# Nanobody variants against a bacterial ferredoxin

Target, a bacterial ferredoxin: MPSITFVHPDGRAQRIDGGDGESAMQAATRHDVNGILAECGGNAMCATCHVYVDEDWLARLPAMGDDEDALLDGAAAERRANSRLSCQIKLAADLDGLVLNLPDRQL

Starting nanobody (VHH): QVQLQESGGGLVQAGGSLRLSCAASGRSDPALVVGWYRQAPGKEREFVATILGSIFKLYADSVKGRFTISRDNAKNTVYLQMNSLKPEDTAVYYCAAIWEIEGEIQYSEEKYYDYWGQGTQVTVSS

The two are predicted to dock like this:
Amino acid sequence: MPSITFVHPDGRAQRIDGGDGESAMQAATRHDVNGILAECGGNAMCATCHVYVDEDWLARLPAMGDDEDALLDGAAAERRANSRLSCQIKLAADLDGLVLNLPDRQL
Amino acid sequence: QVQLQESGGGLVQAGGSLRLSCAASGRSDPALVVGWYRQAPGKEREFVATILGSIFKLYADSVKGRFTISRDNAKNTVYLQMNSLKPEDTAVYYCAAIWEIEGEIQYSEEKYYDYWGQGTQVTVSS
């Protein structure tokens, strides 16, 4: 089972286990990780699942789609080169140990 | 068996710079969290800096803007660049590491670190 470490801006780190094919957002929600609001329903993405991907992991993620790219410009926290929407990160064995940094707000 | 080895300490004049290294052996994978702590004579050990993964960094207020933590995973080594050194920075500097987190931790607190080095002396003369 792929694990994820969420890094909070206040100096906490939290490791959780996800399922294959589960999004990082879905795993965070099941484990009540603060800082992922997941207010998007269905296929309607919004900027409330914004994360910063650790640089060691960034190249392993699939390319960002146009809808994700557009929504990240509207995220409450500053968009960076390593910004992704966690709902678009599908967990798999090759992502075991993924490190995601939470922004300081999702609004 | 995991061992952490600090190096790079020494004597430097105030305003000078030193770079400390923390090399890990006994595991080939990089530590998830590496922290630096320091202890001056007669004082409690205090937090200096930490790095989690490759991008999250936290610094004590007393060193912010002067010290920089970084890592080189190919060498399994973490660095502490110390600039604008002051006599009050005189201490034994320790690195500490966590490979596996269980549940939730606060990595500015030394109790969460499983592995510690022996320390390296930094002396800043006025």

The site had two parts. The binder's CDR3 ran along target G11 to R15, pairing backbone to backbone. Its CDR2 lay against target V7, P9 and N101 and the acidic stretch D54, E55 and D56. Numbering is sequential along each chain, not by an antibody scheme.

All structures and binding changes here were computed, and none was measured. Each trial was compared with the parent, the best design up to that point, and swaps were carried forward only where stated.

## 1. I55→G

Taken on its own, I55→G in CDR2 was predicted to strongly disfavor binding. I55 had rested against target E55 and N101, and the variant could not be placed reliably. Glycine removes that side chain and loosens the backbone, and either may have mattered.

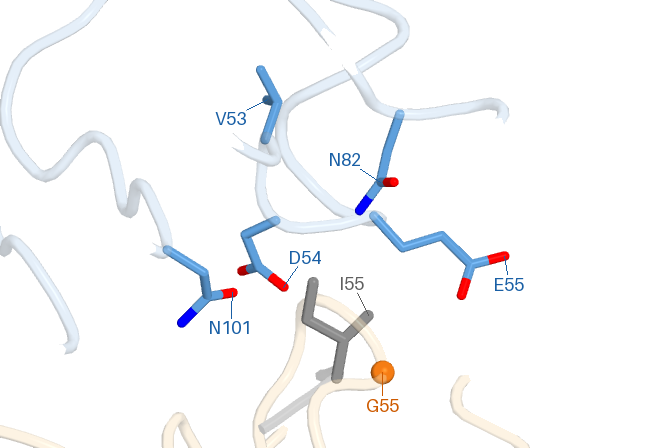
I55→G near target V53, D54, E55 and N101, with the old side chain gray, the new one orange and target residues blue. These views use one predicted model apiece and draw its polar contacts as dashes; the description keeps to bonds found in a majority of the models.

## 2. L52→Y, S54→P, G103→L

If tested, L52→Y, S54→P and G103→L were expected to come out far behind the parent. L52 had touched target V7, S54 had hydrogen-bonded to target D54 and E55, and G103 had paired with the backbone of target R15. No dependable pose emerged. Proline cannot donate a backbone hydrogen bond, but the added bulk at the other positions was also suspect.

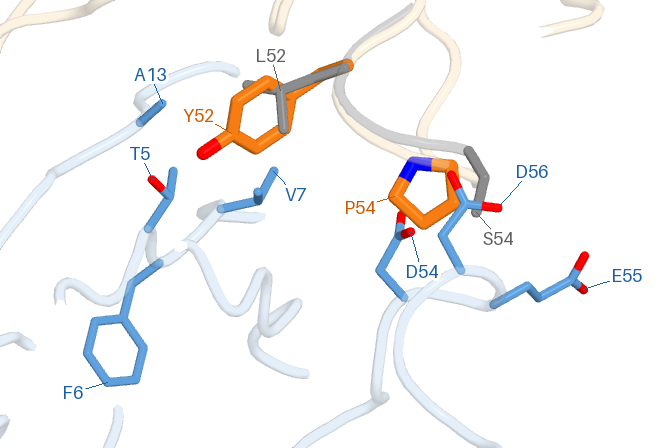
L52→Y and S54→P, laid onto the parent's pose, near target V7, D54, E55 and D56.

## 3. I55→R

With I55→R, the binder was predicted to bind the target less readily. R55 formed a salt bridge with target E55 but gave up isoleucine's contact with target N101. Complementary charge apparently did not make up for the fit of a compact, branched side chain.

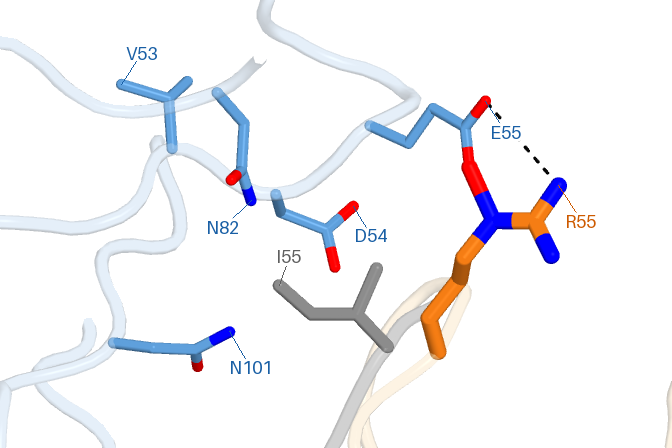
I55→R near target D54, E55, N82 and N101.

## 4. Q106→N

By itself, Q106→N in CDR3 appeared binding-neutral in the model. Q106 had lain against target G11, whereas the shorter N106 only grazed target G11 and R12. Binder E104 also stopped packing against target R12. These contacts seemed to matter little, and the parent stayed.

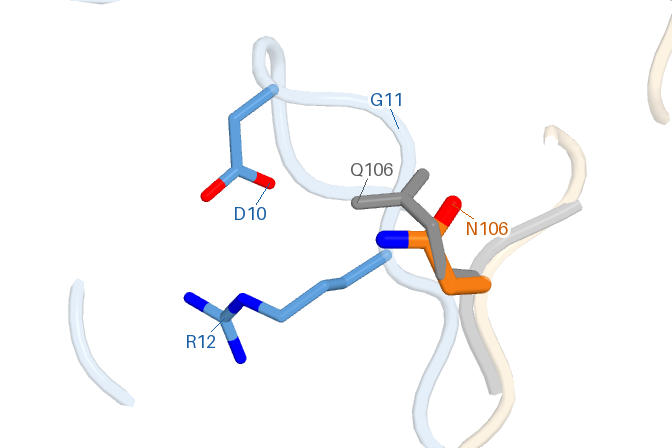
Q106→N near target D10, G11 and R12.

## 5. L32→H, G53→D, I105→V

A binder with L32→H, G53→D and I105→V was expected to trail the parent badly. L32 in CDR1 had skimmed target T5 and V99, G53 had skimmed target D54, and I105 had packed and paired with target A13. The variant's placement was uncertain. Repulsion between the new aspartate and target D54 was plausible, though no swap was isolated.

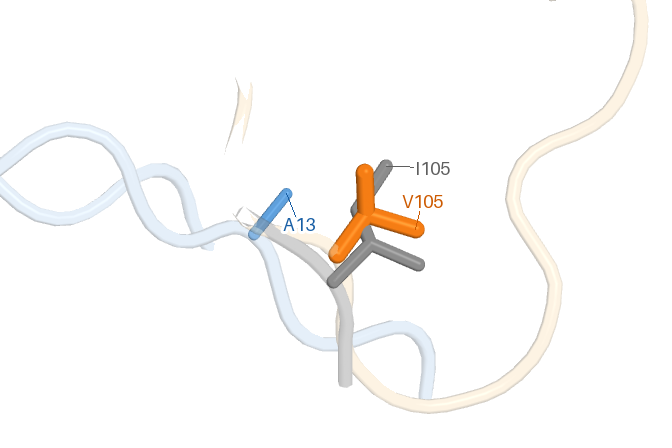
I105→V beside target A13.

## 6. I55→Y, F56→W, Q106→S

After I55→Y, F56→W and Q106→S, the modelled binder bound less readily. Y55 left target E55 and reached target Y52 and R80. W56 kept phenylalanine's contacts with target V7 and P9 and extended to target L102 and P103, while S106 barely met target G11. The larger rings touched more of the target, so the added contacts did not explain the decline.

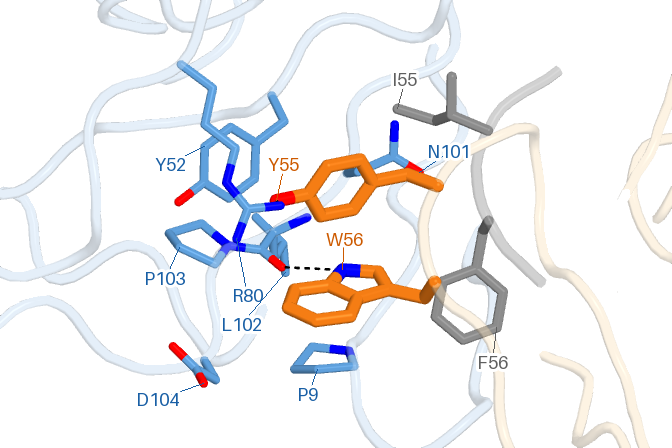
F56→W and I55→Y near target P9, Y52, R80, L102 and P103.

## 7. S54→E, Q106→S

Taken together, S54→E and Q106→S were predicted to disfavor binding. E54 kept its backbone hydrogen bond to target D54 but lost serine's other bonds to target D54 and E55, and it brought a negative charge close to target D56. S106 made only slight contact with target G11 and R12. Since shortening binder residue 106 had been neutral in trial 4, an acid among acids was the likelier cause.

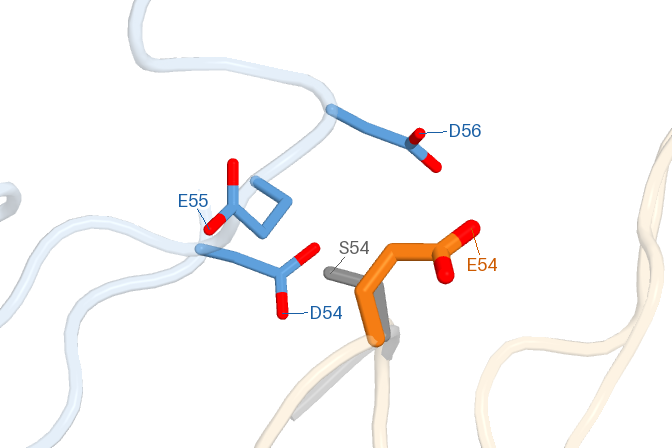
S54→E beside target D54, E55 and D56.

## 8. G53→N, F56→L, Q106→H

Put to a test, G53→N, F56→L and Q106→H were expected to finish far behind the parent. G53 had sat near target D54, F56 against target V7 and P9, and Q106 against target G11. With no trustworthy pose for the variant, crowding in CDR2 and loss of the phenyl ring remained only possibilities.

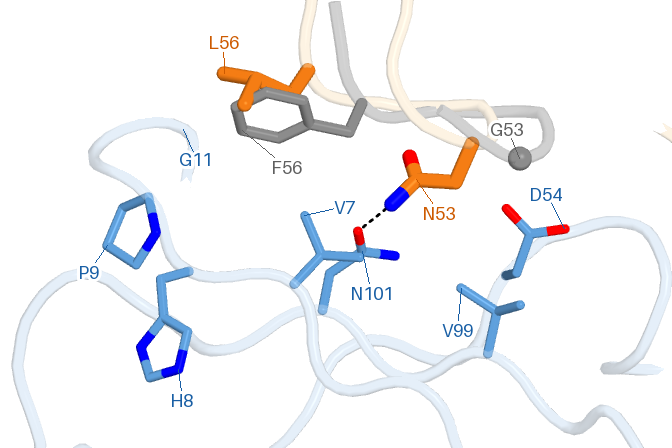
F56→L and G53→N near target V7, P9, D54 and V99.

## 9. F56→Y

Given F56→Y, the binder was computed to bind less readily. Y56 still covered target V7 and P9, added target H8 and N101, and hydrogen-bonded to the backbone of target L102. Meanwhile binder I55 came away from target E55. Accommodating the hydroxyl may have shifted the loop.

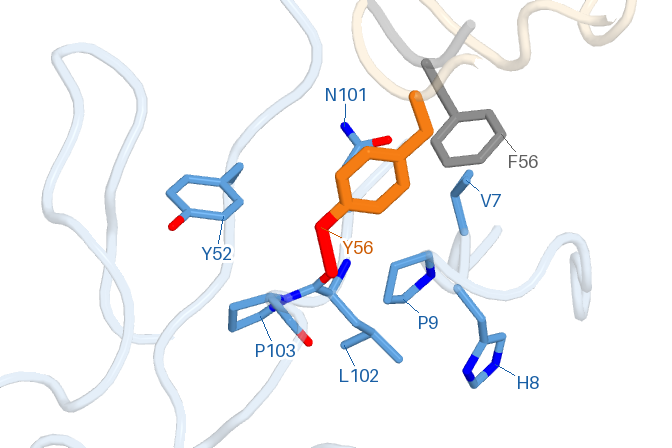
F56→Y near target V7, H8, P9, N101 and L102.

## 10. S54→T, I55→T

As a pair, S54→T and I55→T were predicted to favor binding, and both were carried forward. T54 kept serine's hydrogen bonds to target D54, and it packed against target D56 and bonded to its backbone. Where I55 had only packed, T55 hydrogen-bonded to target D54 and the backbone of target E55. In CDR3, Y107 gained bonds to the backbone of target H8 and G11.

Threonine branches close to the backbone, as isoleucine does, but carries a hydroxyl, which probably suited this acidic stretch. Neither swap could be credited alone.

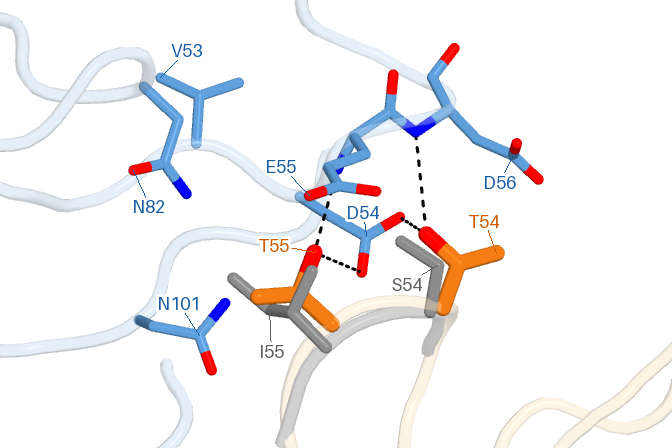
I55→T and S54→T near target D54, E55, D56 and N101.

## 11. F56→Y

Tried beside the threonines, F56→Y was expected to come out behind the new parent. Y56 stayed on target V7 but traded packing against target P9 for a hydrogen bond to its backbone. In both backgrounds an extra bond had failed to help, suggesting that this patch preferred a nonpolar ring.

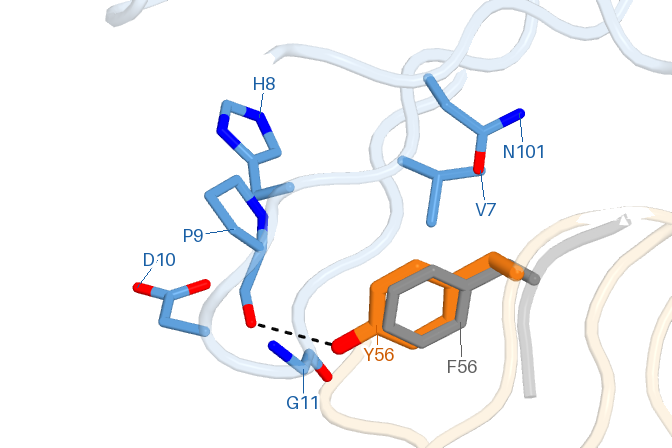
F56→Y near target V7, H8, P9 and G11.

## 12. L52→N, E104→D, Q106→S

With L52→N, E104→D and Q106→S, the binder was predicted to bind far less readily. N52 hardly touched target V7, D104 exchanged the salt bridge with target R12 for a hydrogen bond to target Q14, and S106 largely let go of target G11 and R12. Binder G103 also lost its pairing with target R15. Both loops were disturbed, so the cost could not be assigned to one swap.

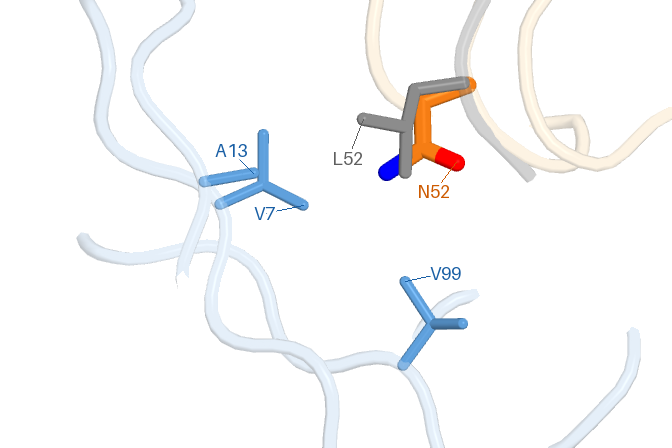
L52→N near target V7, A13 and V99.

## 13. F56→L

On its own, F56→L appeared to strongly disfavor binding in the model. L56 reached target V7 but not P9, and binder T55 lost its packing and backbone bond with target D54. Hydrophobicity alone seemed insufficient. The flat ring may have both spanned the patch and steadied the neighboring threonines.

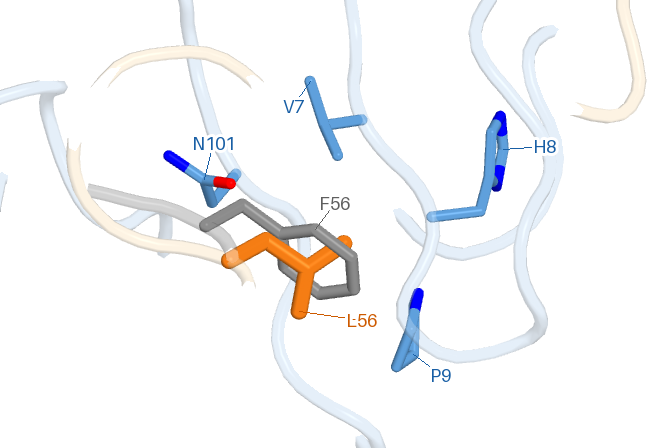
F56→L near target V7, H8, P9 and N101.

## 14. L32→I, I101→L

If tested, L32→I and I101→L were expected to fall far behind the parent. I32, like leucine, stayed at the fringe near target V99. L101 packed against target T5 and R15 but lost the backbone hydrogen bond to the latter. Binder Y107 also lost contacts with target V7, H8 and G11, hinting that a change in branching alone could unsettle CDR3.

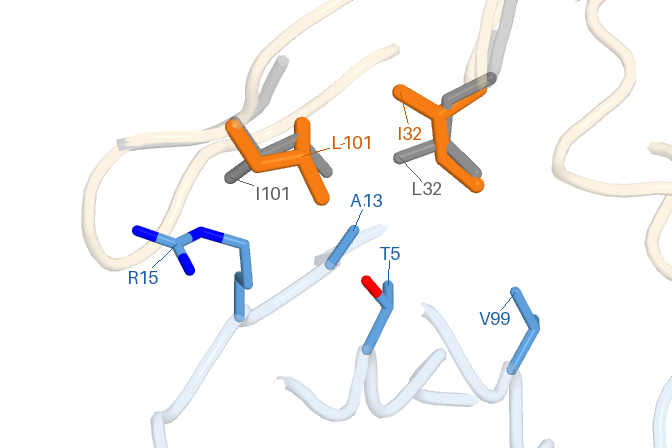
I101→L and L32→I near target T5, A13, R15 and V99.

## 15. I101→E, I105→Q, Y107→V

After I101→E, I105→Q and Y107→V, the modelled binder bound more readily, and all three swaps entered the parent. E101 only brushed target R15, which I101 had held. Q105 and V107 kept their backbone pairing with target A13 and G11, respectively, while shedding most of the old side-chain packing.

Elsewhere, binder F56 gained contact with target G11, and binder Q106 bonded to the backbone of target D10. A smaller residue at 107 may have let the loops settle closer, but the contacts explained the gain only in part.

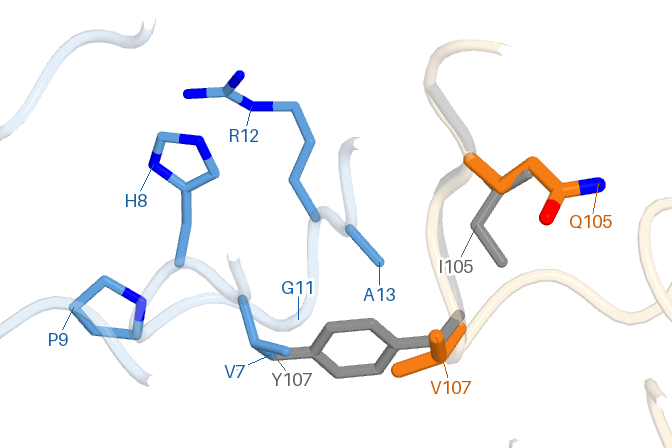
Y107→V and I105→Q near target V7, G11, R12 and A13.

## 16. T55→Q, F56→M

Taken together, T55→Q and F56→M were predicted to disfavor binding heavily. Q55 lost threonine's hydrogen bonds to target D54 and E55, keeping only glancing contacts. M56 held target V7 and G11 but, like leucine, missed target P9. Flexible chains seemed poor substitutes for a short hydroxyl-bearing residue and a rigid ring.

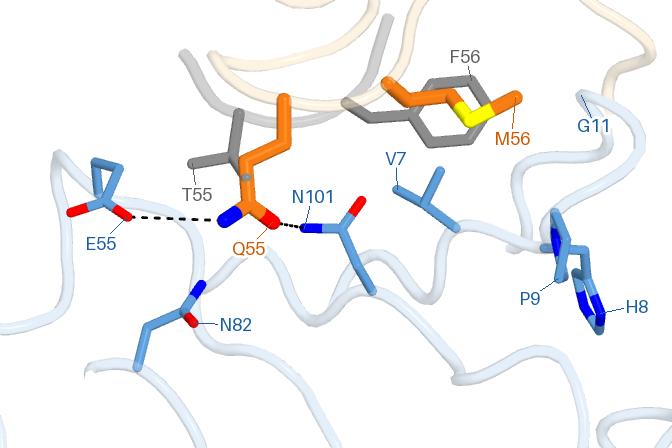
T55→Q and F56→M near target V7, P9, G11, E55 and N82.

## 17. L58→V

A binder with L58→V in CDR2 was expected to land behind the parent. L58 had only skirted target P9, D10 and G11, and V58 made no lasting contact. Binder G103 also lost its backbone pairing with target R15. The leucine may have helped seat the binder despite touching little.

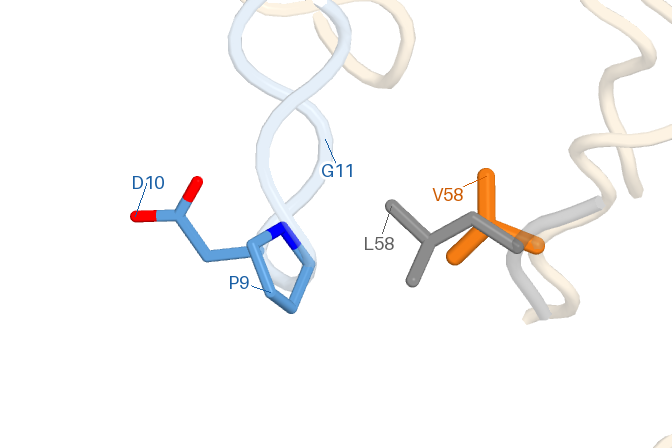
L58→V near target P9, D10 and G11.

## 18. T54→R, T55→Q, V107→Q

Carrying T54→R, T55→Q and V107→Q, the binder was computed to bind far less readily. R54 formed salt bridges with target E55 and D56 but lost the side-chain hydrogen bond to target D54. Q55 left target D54 and bonded to target N82, while Q107 preserved the pairing with target G11. As in trial 3, salt bridges brought no net benefit, perhaps because long side chains fitted this stretch poorly.

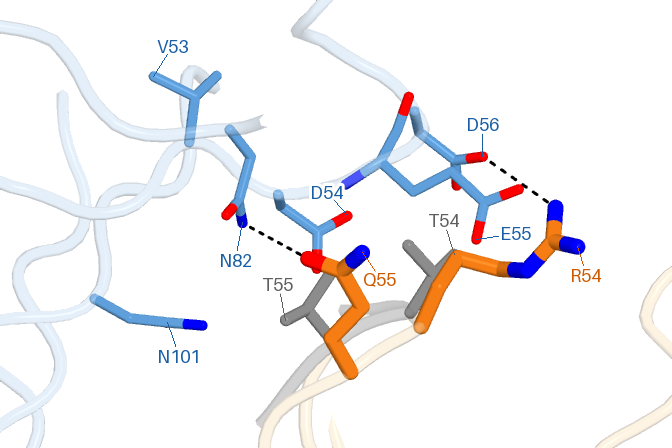
T54→R and T55→Q near target D54, E55, D56 and N82.

## 19. E101→I

Taken alone, E101→I was predicted to favor binding, and it was kept. Where glutamate had barely engaged, I101 packed against target A13 and restored the backbone hydrogen bond to target R15, although binder E104 lost its packing against target R12. This suggested that trial 15 had improved despite the glutamate, through one or both of its other swaps.

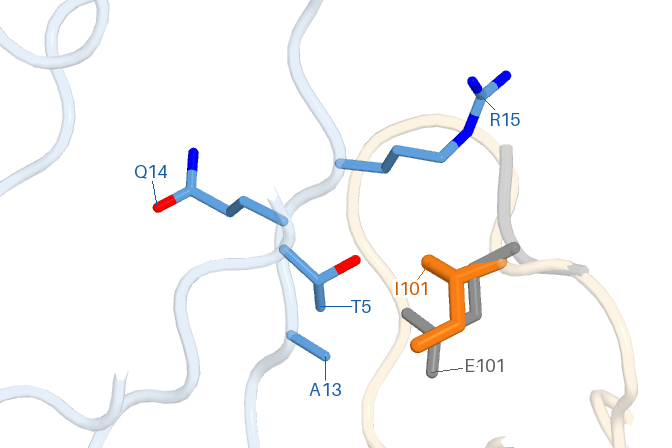
E101→I near target T5, A13, Q14 and R15.

## The final design and what the target favored

The best design came from trial 19. It carried S54→T, I55→T, I105→Q and Y107→V, and it was predicted to bind far better than the start, with a confidently modelled interface.

Final nanobody: QVQLQESGGGLVQAGGSLRLSCAASGRSDPALVVGWYRQAPGKEREFVATILGTTFKLYADSVKGRFTISRDNAKNTVYLQMNSLKPEDTAVYYCAAIWEIEGEQQVSEEKYYDYWGQGTQVTVSS

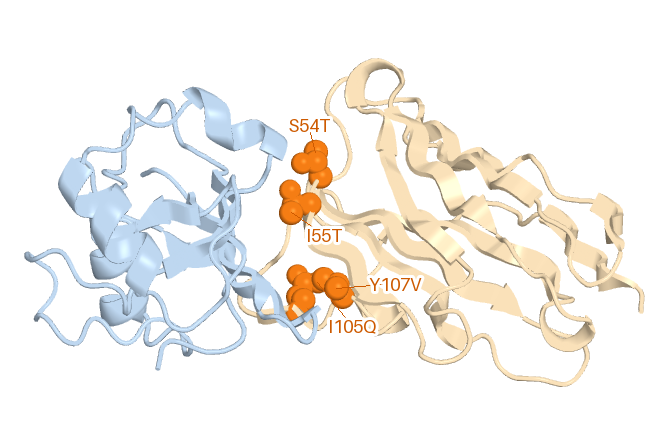
The whole final complex, with the target pale blue, the binder pale orange and the side chains that differ from the start as orange spheres.

In CDR2, the predictions favored short, branched, hydroxyl-bearing residues at 54 and 55, hydrogen-bonded to target D54 through D56. At binder position 56 they favored phenylalanine across target V7, P9 and G11. Leucine outperformed valine at 58. Binder L52 and G53 stayed too, though they were changed only alongside other positions.

In CDR3, the predictions favored intact backbone pairing of binder 103, 105 and 107 with target R15, A13 and G11. Isoleucine suited position 101, glutamine at 105 and valine at 107 worked in combination, and binder E104 supplied a salt bridge to target R12. Position 106 tolerated asparagine in the starting design.

The predictions argued against glycine at binder position 55, long or charged side chains at 54 and 55, and either a hydroxyl or a nonaromatic chain at 56. Extra contacts and salt bridges did not by themselves improve predicted binding, which appeared to depend on a compact CDR2 and a well-paired CDR3 backbone.